The binder covered a largely helical surface of a PIN domain-containing protein from Pseudomonadota. The site combined aliphatic and aromatic side chains with several lysines and arginines, and it included a short loop whose backbone was available for hydrogen bonding.

Target sequence: MAAVLVDAGPMVAIFGARQPRAKHYLELFKRAAEMRCSLSTTWPCVVEASYLLAPPQRYTFLRWVGAGALAVFPFQQEMLEEFVALMQRYTQTPRTEMDLADASLLWLASDTGVTTIMTTDVRDFSRYRLADGRGFDIL

Starting design, a 67-residue minibinder: MKKASKKELEEVKKEVYKIVEKFAKKNPDNPELIELAKDLAELVLQAYKEGEDDFEAKFDFIAFSLQ

Predicted structure:
């Protein structure tokens, strides 16, 4: 069974009104479901998507997550030191800051070995590297 | 990307709610899933009403997800 990580951007594209590239991500989610791919994310990504969506789409999105459409991975609070280290490594200016959601996905990729990802942030995810040197395969 | 007429919107609404009704019959003891299905239906109807380019993709998404 294939596995795919999901950032906040594609979730916003699916549930938001008048989203650029919405058709692209709707097709990717449909294909993933048809192939029975595991879709995984982290709680920071869910929070970010929820924040970016407006009512009522925010509530629809949260119900969809709660129904099990994505596997949402937790992490222990001790992991925040590692996340800060990642965020400091990849932040070159305030405009290129790696945020908590990005750090949590890079951590999840390293923890699971999954490098296939849906993200609207192609520029940033193209430059991130796992501890073993692998990059992301961006859909 | 024209906005839909009132007649066209009612026809689409009937089709989307057929999907919701079928899903509800398969899940009679799970009110949270039925509520989700109705919310997804409204997402599709809003996209159609506003003439959004992603309407057909959204319709396909919920038809597949709720089968």

All structures and effects described here were computed, and none was measured by experiment. In the starting design, helix 2 of the binder lay against target Phe15, Thr60, Arg63 and Trp64. The end of that helix and the following loop met target Arg18, Ala22 and Lys23, while helix 3 ran from target Ile14 and Gly16 past Leu26 to Ala33 and Glu34. Each variant was made from the best design so far, termed the template, and compared with it.

The first variant carried E32R in helix 2, where binder Glu32 had no steady contact with the target. The mutation improved predicted affinity and was carried forward. Arg32 made no steady contact either, although binder Glu52 gained packing against target Ala17. The contacts did not clearly explain the benefit of this charge reversal.

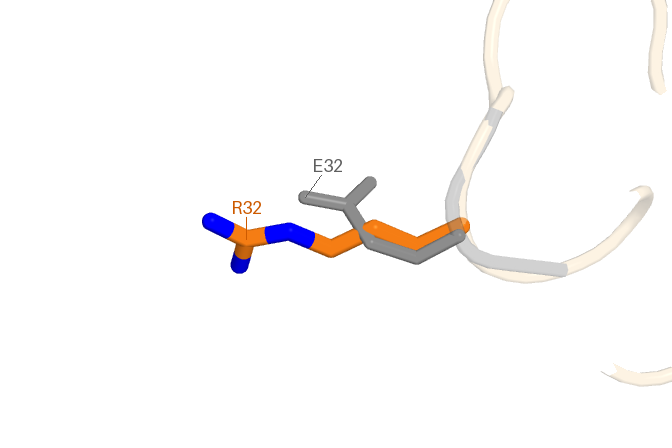
E32R, with the old side chain in gray and the new one in orange; target residues, blue in the close-ups, were too distant to be drawn here. In every panel, a dashed line is a polar contact in that particular model; the text goes by what most predictions agree on, which may be fewer bonds.

D39S and E50D were introduced together in helix 2. Binder Asp39 had rested on target Thr60 and formed a salt bridge with Arg63, and binder Glu50 had hydrogen-bonded through its backbone to target Arg18. The pair was predicted to outperform the template, and both mutations were kept. Ser39 gave up the salt bridge but added a hydrogen bond to target Thr60, which binder Leu43 now also touched. Asp50 preserved the backbone bond. A closer fit around Thr60 may have helped, but neither mutation was tested alone.

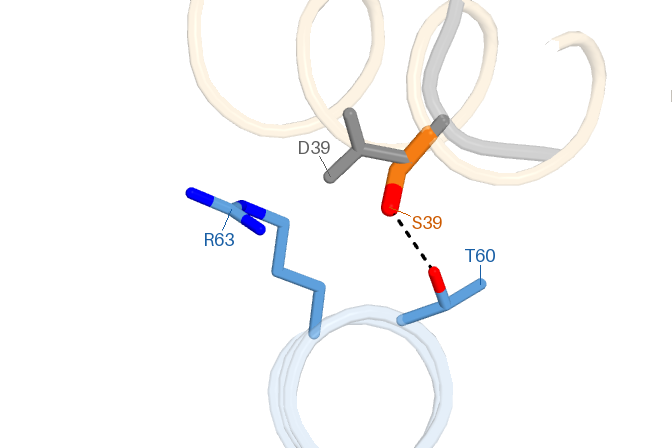
D39S, shown with target Thr60 and Arg63.

D60W and F61I altered adjacent positions in helix 3, where binder Asp60 had grazed target Lys30 and binder Phe61 had packed against target Ile14 and Leu26. This variant was predicted to bind far worse and was discarded. It could not be placed reliably on the target, so its contacts were unknown. The added bulk at position 60, the lost ring at 61, or both may have been responsible.

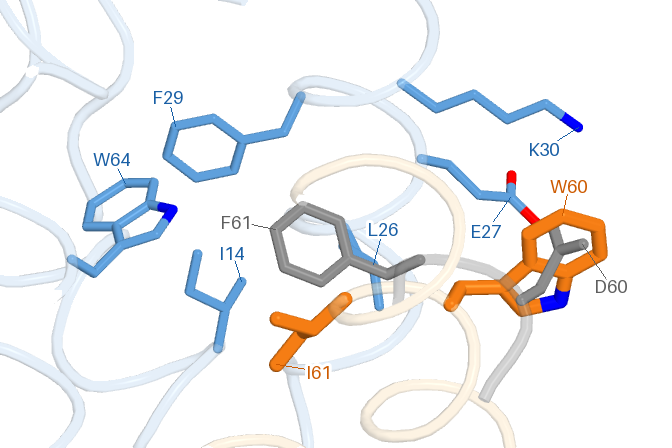
F61I and D60W, shown with target Ile14, Leu26, Glu27, Phe29, Lys30 and Trp64.

F64A removed a helix 3 ring that had lain against target Lys30, Ala33 and Glu34. Modelling indicated a stronger interface, and the variant became the template. Ala64 touched only target Lys30, while binder Leu40 gained contact with target Phe15 and binder Asp60 with target Lys30. A small, helix-favoring residue probably let the binder settle more closely against this largely charged patch.

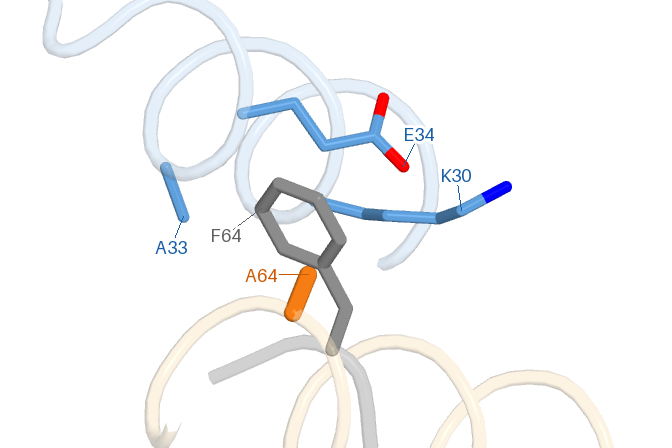
F64A, shown with target Lys30, Ala33 and Glu34.

Q67A changed the binder's C-terminal glutamine, which had no persistent target contact. It rendered the binder neither more nor less potent in predicted binding and was not retained. Ala67 also stayed clear of the target, consistent with a terminus that contributed little.

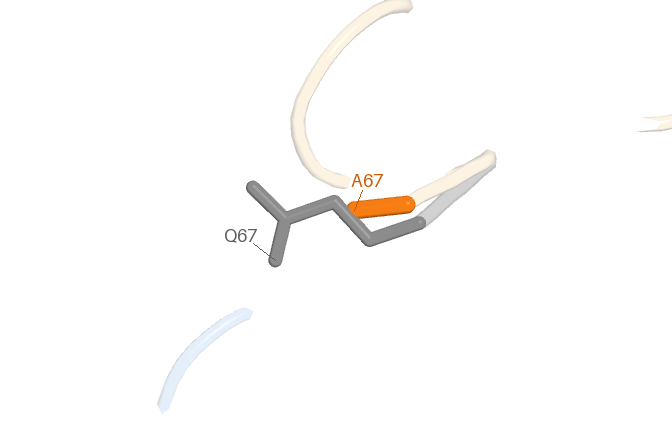
Q67A, with no target residue near enough to be drawn.

E35A shortened a helix 2 glutamate that had only brushed target Arg63. Predicted affinity was left about as it was, and the template stood. Ala35 remained in marginal contact with that arginine, and binder Leu40 lost its packing against target Phe15. The acidic group appeared dispensable in this background.

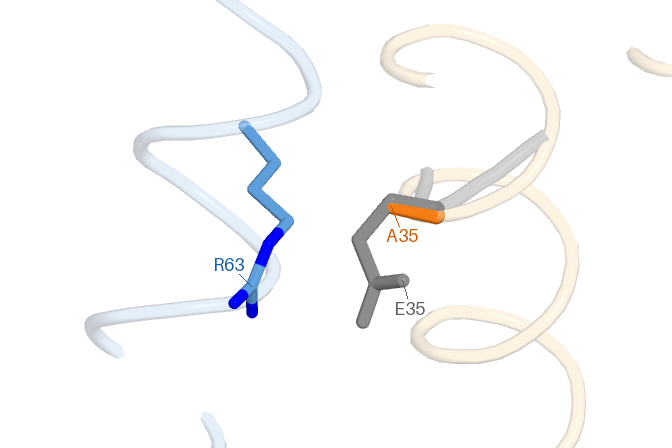
E35A, shown with target Arg63.

L43Y replaced a helix 2 leucine that had contacted target Phe15 and Thr60. The variant roughly matched the template in the predictions and was not adopted. Tyr43 packed against target Ile14 and Phe15 and hydrogen-bonded to the Ile14 backbone, and binder Asp54 reached target Lys23. These gains may have been offset by the lost Thr60 contact or the cost of burying a hydroxyl group.

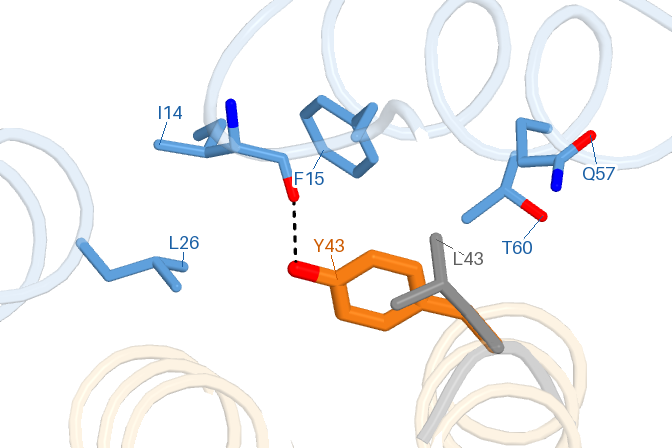
L43Y, shown with target Ile14, Phe15, Leu26, Gln57 and Thr60.

K58S was made in helix 3, where binder Lys58 had hydrogen-bonded to the backbone of target Gly16 and lain against Leu26. Computed binding was far worse, and the mutation was rejected. No dependable binding arrangement emerged. Serine was presumably too short to reach the target loop or to replace the packing of the lysine's aliphatic stem.

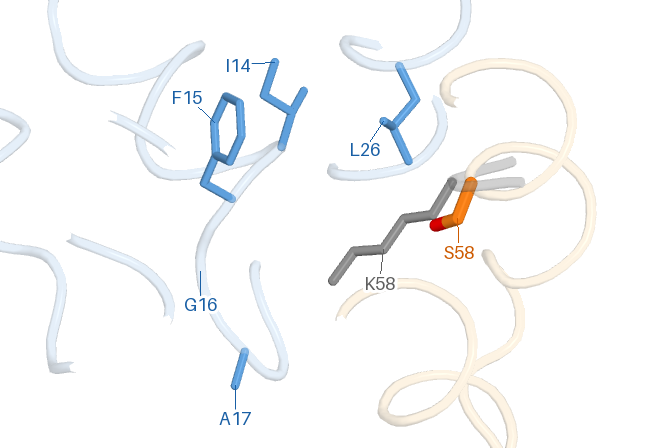
K58S, shown with target Ile14, Phe15, Gly16, Ala17 and Leu26.

K58E was combined with S65I, changing both the lysine that met target Gly16 and Leu26 and a helix 3 serine that had scarcely reached target Ala33. The modelled interface was much weaker, and neither mutation was kept. The binder took a different pose, with Glu58 just touching target Arg18. Ile65 packed against target Leu26 and Glu27 and made a backbone hydrogen bond to Lys30. Glutamate cannot donate the hydrogen bond that lysine supplied, a plausible cause, although its effect was not separated from that of S65I.

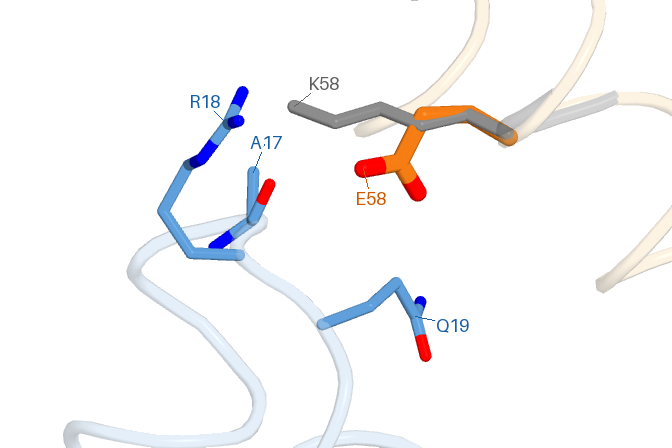
K58E, with the old binder laid onto the new pose beside target Ala17, Arg18 and Gln19.

A64N placed an amide where binder Ala64 had rested against target Lys30. It rendered the binder far less potent in predicted binding, so alanine stayed. Asn64 only skimmed target Lys30 and Glu34. Binder Ser39 switched its hydrogen bond from target Thr60 to Arg63, and binder Leu40 and Asp60 lost the packing gained with F64A. Asparagine's polarity and low helix propensity may have disturbed the seating of helix 3.

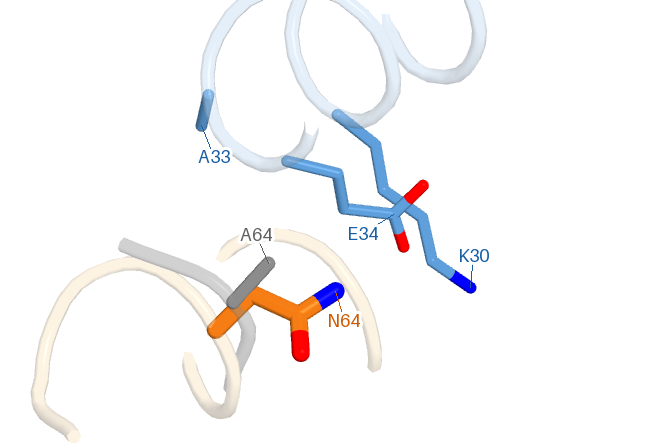
A64N, shown with target Lys30, Ala33 and Glu34.

A57V enlarged a helix 3 alanine that had sat against target Leu26. The mutation greatly weakened predicted affinity and was dropped. Val57 touched both target Lys23 and Leu26, and binder Ser39 gained a hydrogen bond to target Arg63. However, binder Leu40 lost target Phe15 and binder Ala64 lost target Lys30, suggesting that the branched side chain shifted the binder away from contacts elsewhere.

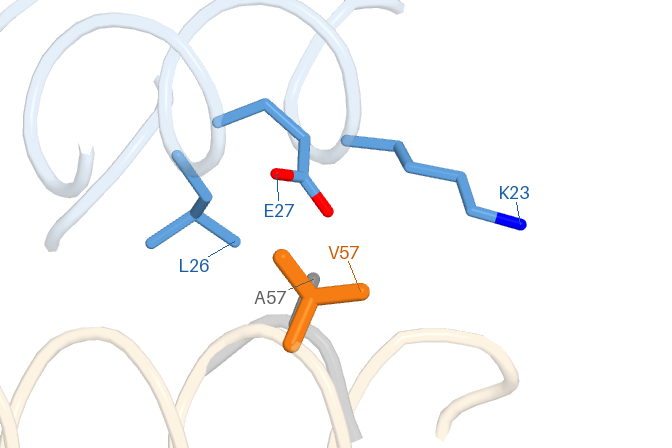
A57V, shown with target Lys23, Leu26 and Glu27.

F61L exchanged binder Phe61, which in this template contacted target Ile14, Leu26, Phe29 and Trp64, for an aliphatic residue. The variant was predicted to underperform the template and was set aside. Leu61 kept target Leu26 and Phe29 and added Lys30, but no longer reached Ile14 or Trp64. Among other shifts, binder Ser39 traded its hydrogen bond to target Thr60 for one to Arg63. Leucine probably filled this hydrophobic pocket less completely than the ring.

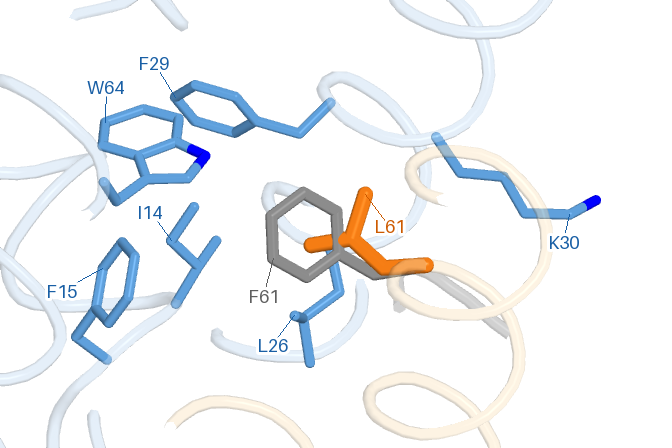
F61L, shown with target Ile14, Phe15, Leu26, Phe29, Lys30 and Trp64.

K58R substituted arginine for the binder lysine that bonded to the target Gly16 backbone and packed against Leu26. The variant was expected to bind worse, and lysine was retained. Arg58 kept both interactions and added a hydrogen bond to the target Ile14 backbone. Elsewhere, binder Ser39 lost its bond to target Thr60 and binder Glu52 its contact with target Ala17. A long, positive side chain seemed to suit the site, but the broader guanidinium group may have fitted only at the expense of other contacts.

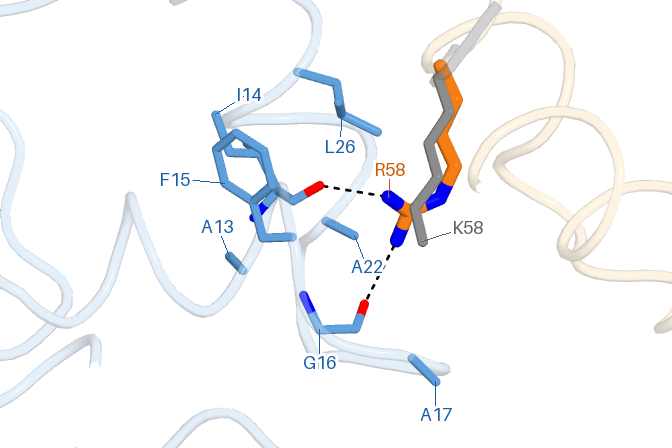
K58R, shown with target Ala13 through Ala17, Ala22 and Leu26.

A64G removed the methyl group of binder Ala64, the residue lying against target Lys30. According to the model, this weakened the interface, and the template was unchanged. Gly64 had no steady target contact, and binder Leu40 and Asp60 lost their packing against target Phe15 and Lys30, respectively. Alanine thus appeared to offer a balance of small size, packing and helix stability that glycine, asparagine and phenylalanine did not.

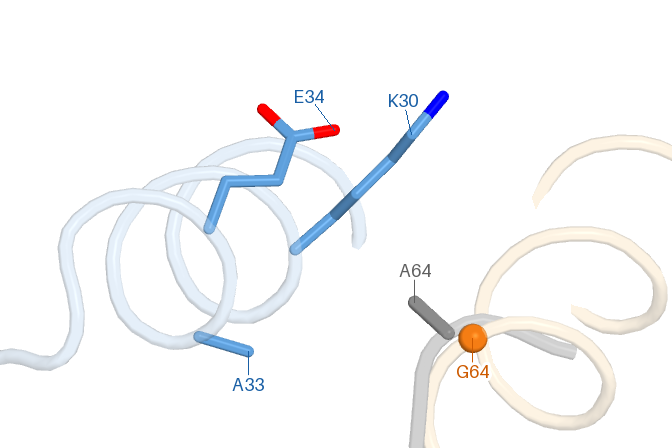
A64G, shown with target Lys30, Ala33 and Glu34.

E35A and F61L were then combined. Binder Glu35 had lightly touched target Arg63, and binder Phe61 had contacted target Ile14, Leu26, Phe29 and Trp64. Together the mutations rendered the binder far less potent in computed binding, and they were discarded. Ala35 made no steady contact, and Leu61 retained only target Leu26. The loss exceeded that of F61L alone, so Glu35 may have mattered more once the pocket was poorly filled.

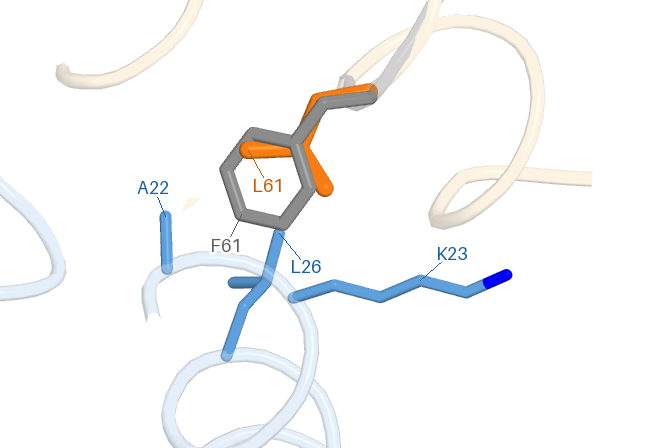
F61L in the double variant, with the old binder laid onto the new pose beside target Ala22, Lys23 and Leu26.

A57I put isoleucine in place of the binder alanine adjoining target Leu26. Predicted affinity weakened, and the mutation was not kept. Ile57 packed against target Leu26 and Glu27, while binder Leu40 and Ala64 again lost target Phe15 and Lys30. Because the larger isoleucine cost less than valine, size alone was an insufficient explanation. Their shared β-branching, which helices accommodate poorly, may have contributed.

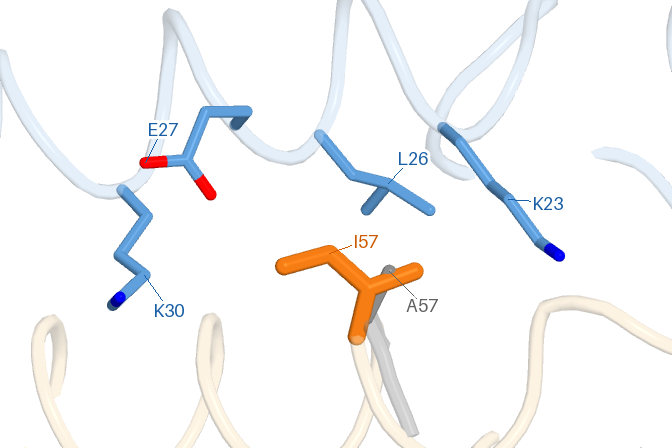
A57I, shown with target Lys23, Leu26, Glu27 and Lys30.

A4P altered the loop near the binder's N-terminus, where Ala4 had no stable target contact. The variant outperformed the template in the predictions and replaced it. Pro4 likewise made no stable contact, and binder Leu40 lost its packing against target Phe15, so the contacts did not explain the gain. Proline may have stiffened the loop leading into the first helix.

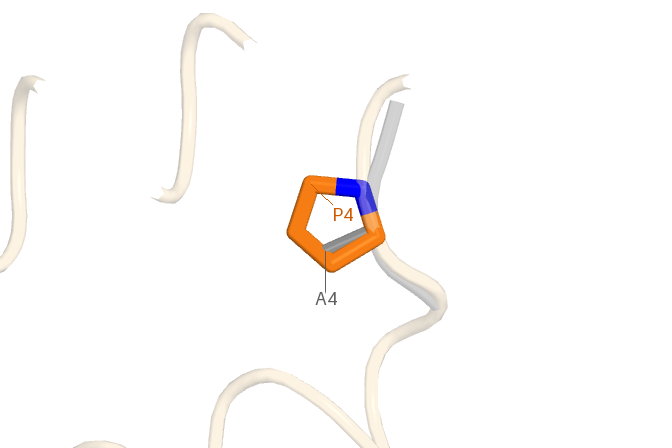
A4P, with no target residue near enough to be drawn.

F61V introduced valine where binder Phe61 had met target Ile14, Leu26, Phe29 and Trp64. This variant was predicted to bind far worse and was rejected. Val61 reached only target Leu26. Binder Leu43 gained contact with target Gln57, but binder Glu35, Glu52 and Ala64 lost target Arg63, Ala17 and Lys30, respectively. Valine probably left even more of the pocket empty than leucine had.

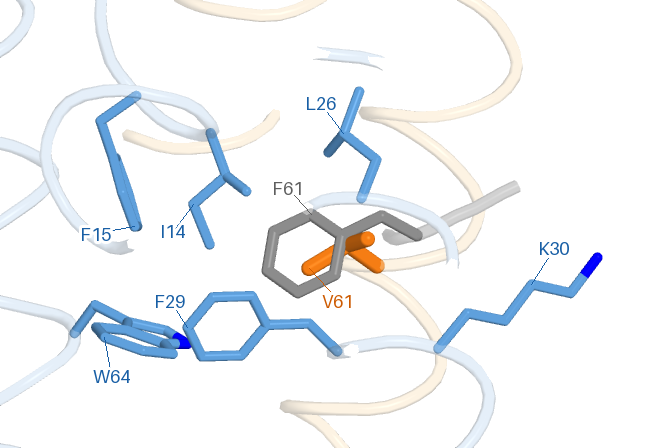
F61V, shown with target Ile14, Phe15, Leu26, Phe29, Lys30 and Trp64.

The best design overall carried A4P, E32R, D39S, E50D and F64A. It was predicted to bind far better than the starting design, and its interface was modelled with confidence.

Final design: MKKPSKKELEEVKKEVYKIVEKFAKKNPDNPRLIELAKSLAELVLQAYKDGEDDFEAKFDFIAASLQ

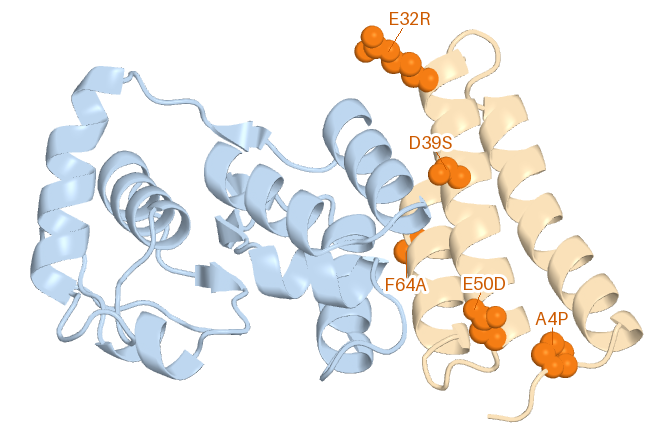
The final complex, with the target in pale blue, the binder in pale orange and the side chains that differ from the start as orange spheres.

Taken together, the predictions favored a binder anchored through helix 3. Position 61 was best served by phenylalanine, whose ring spanned target Ile14, Leu26, Phe29 and Trp64. Position 58 favored lysine, which reached the target Gly16 backbone while lying against Leu26, and even arginine was an inferior substitute. Alanine was preferred at position 57, facing target Lys23 and Leu26, and at position 64, facing target Lys30 and Glu34.

On helix 2, binder Leu36, Leu40 and Leu43 together covered target Phe15, Thr60, Arg63 and Trp64, with tyrosine tolerated at 43 and the other two leucines untested. Binder Ser39 and Asp50, which hydrogen-bonded to target Thr60 and Arg18, were favored as a pair. Binder Pro4 and Arg32 helped without steady contact, whereas alanine at 35 or 67 made little difference on its own.

The predictions disfavored smaller aliphatic residues at binder position 61, a short side chain and probably an acidic one at 58, β-branched residues at 57, and phenylalanine, asparagine or glycine at 64. New local contacts were not enough to improve predicted binding, and at positions 57 and 58 they came with losses elsewhere in the interface.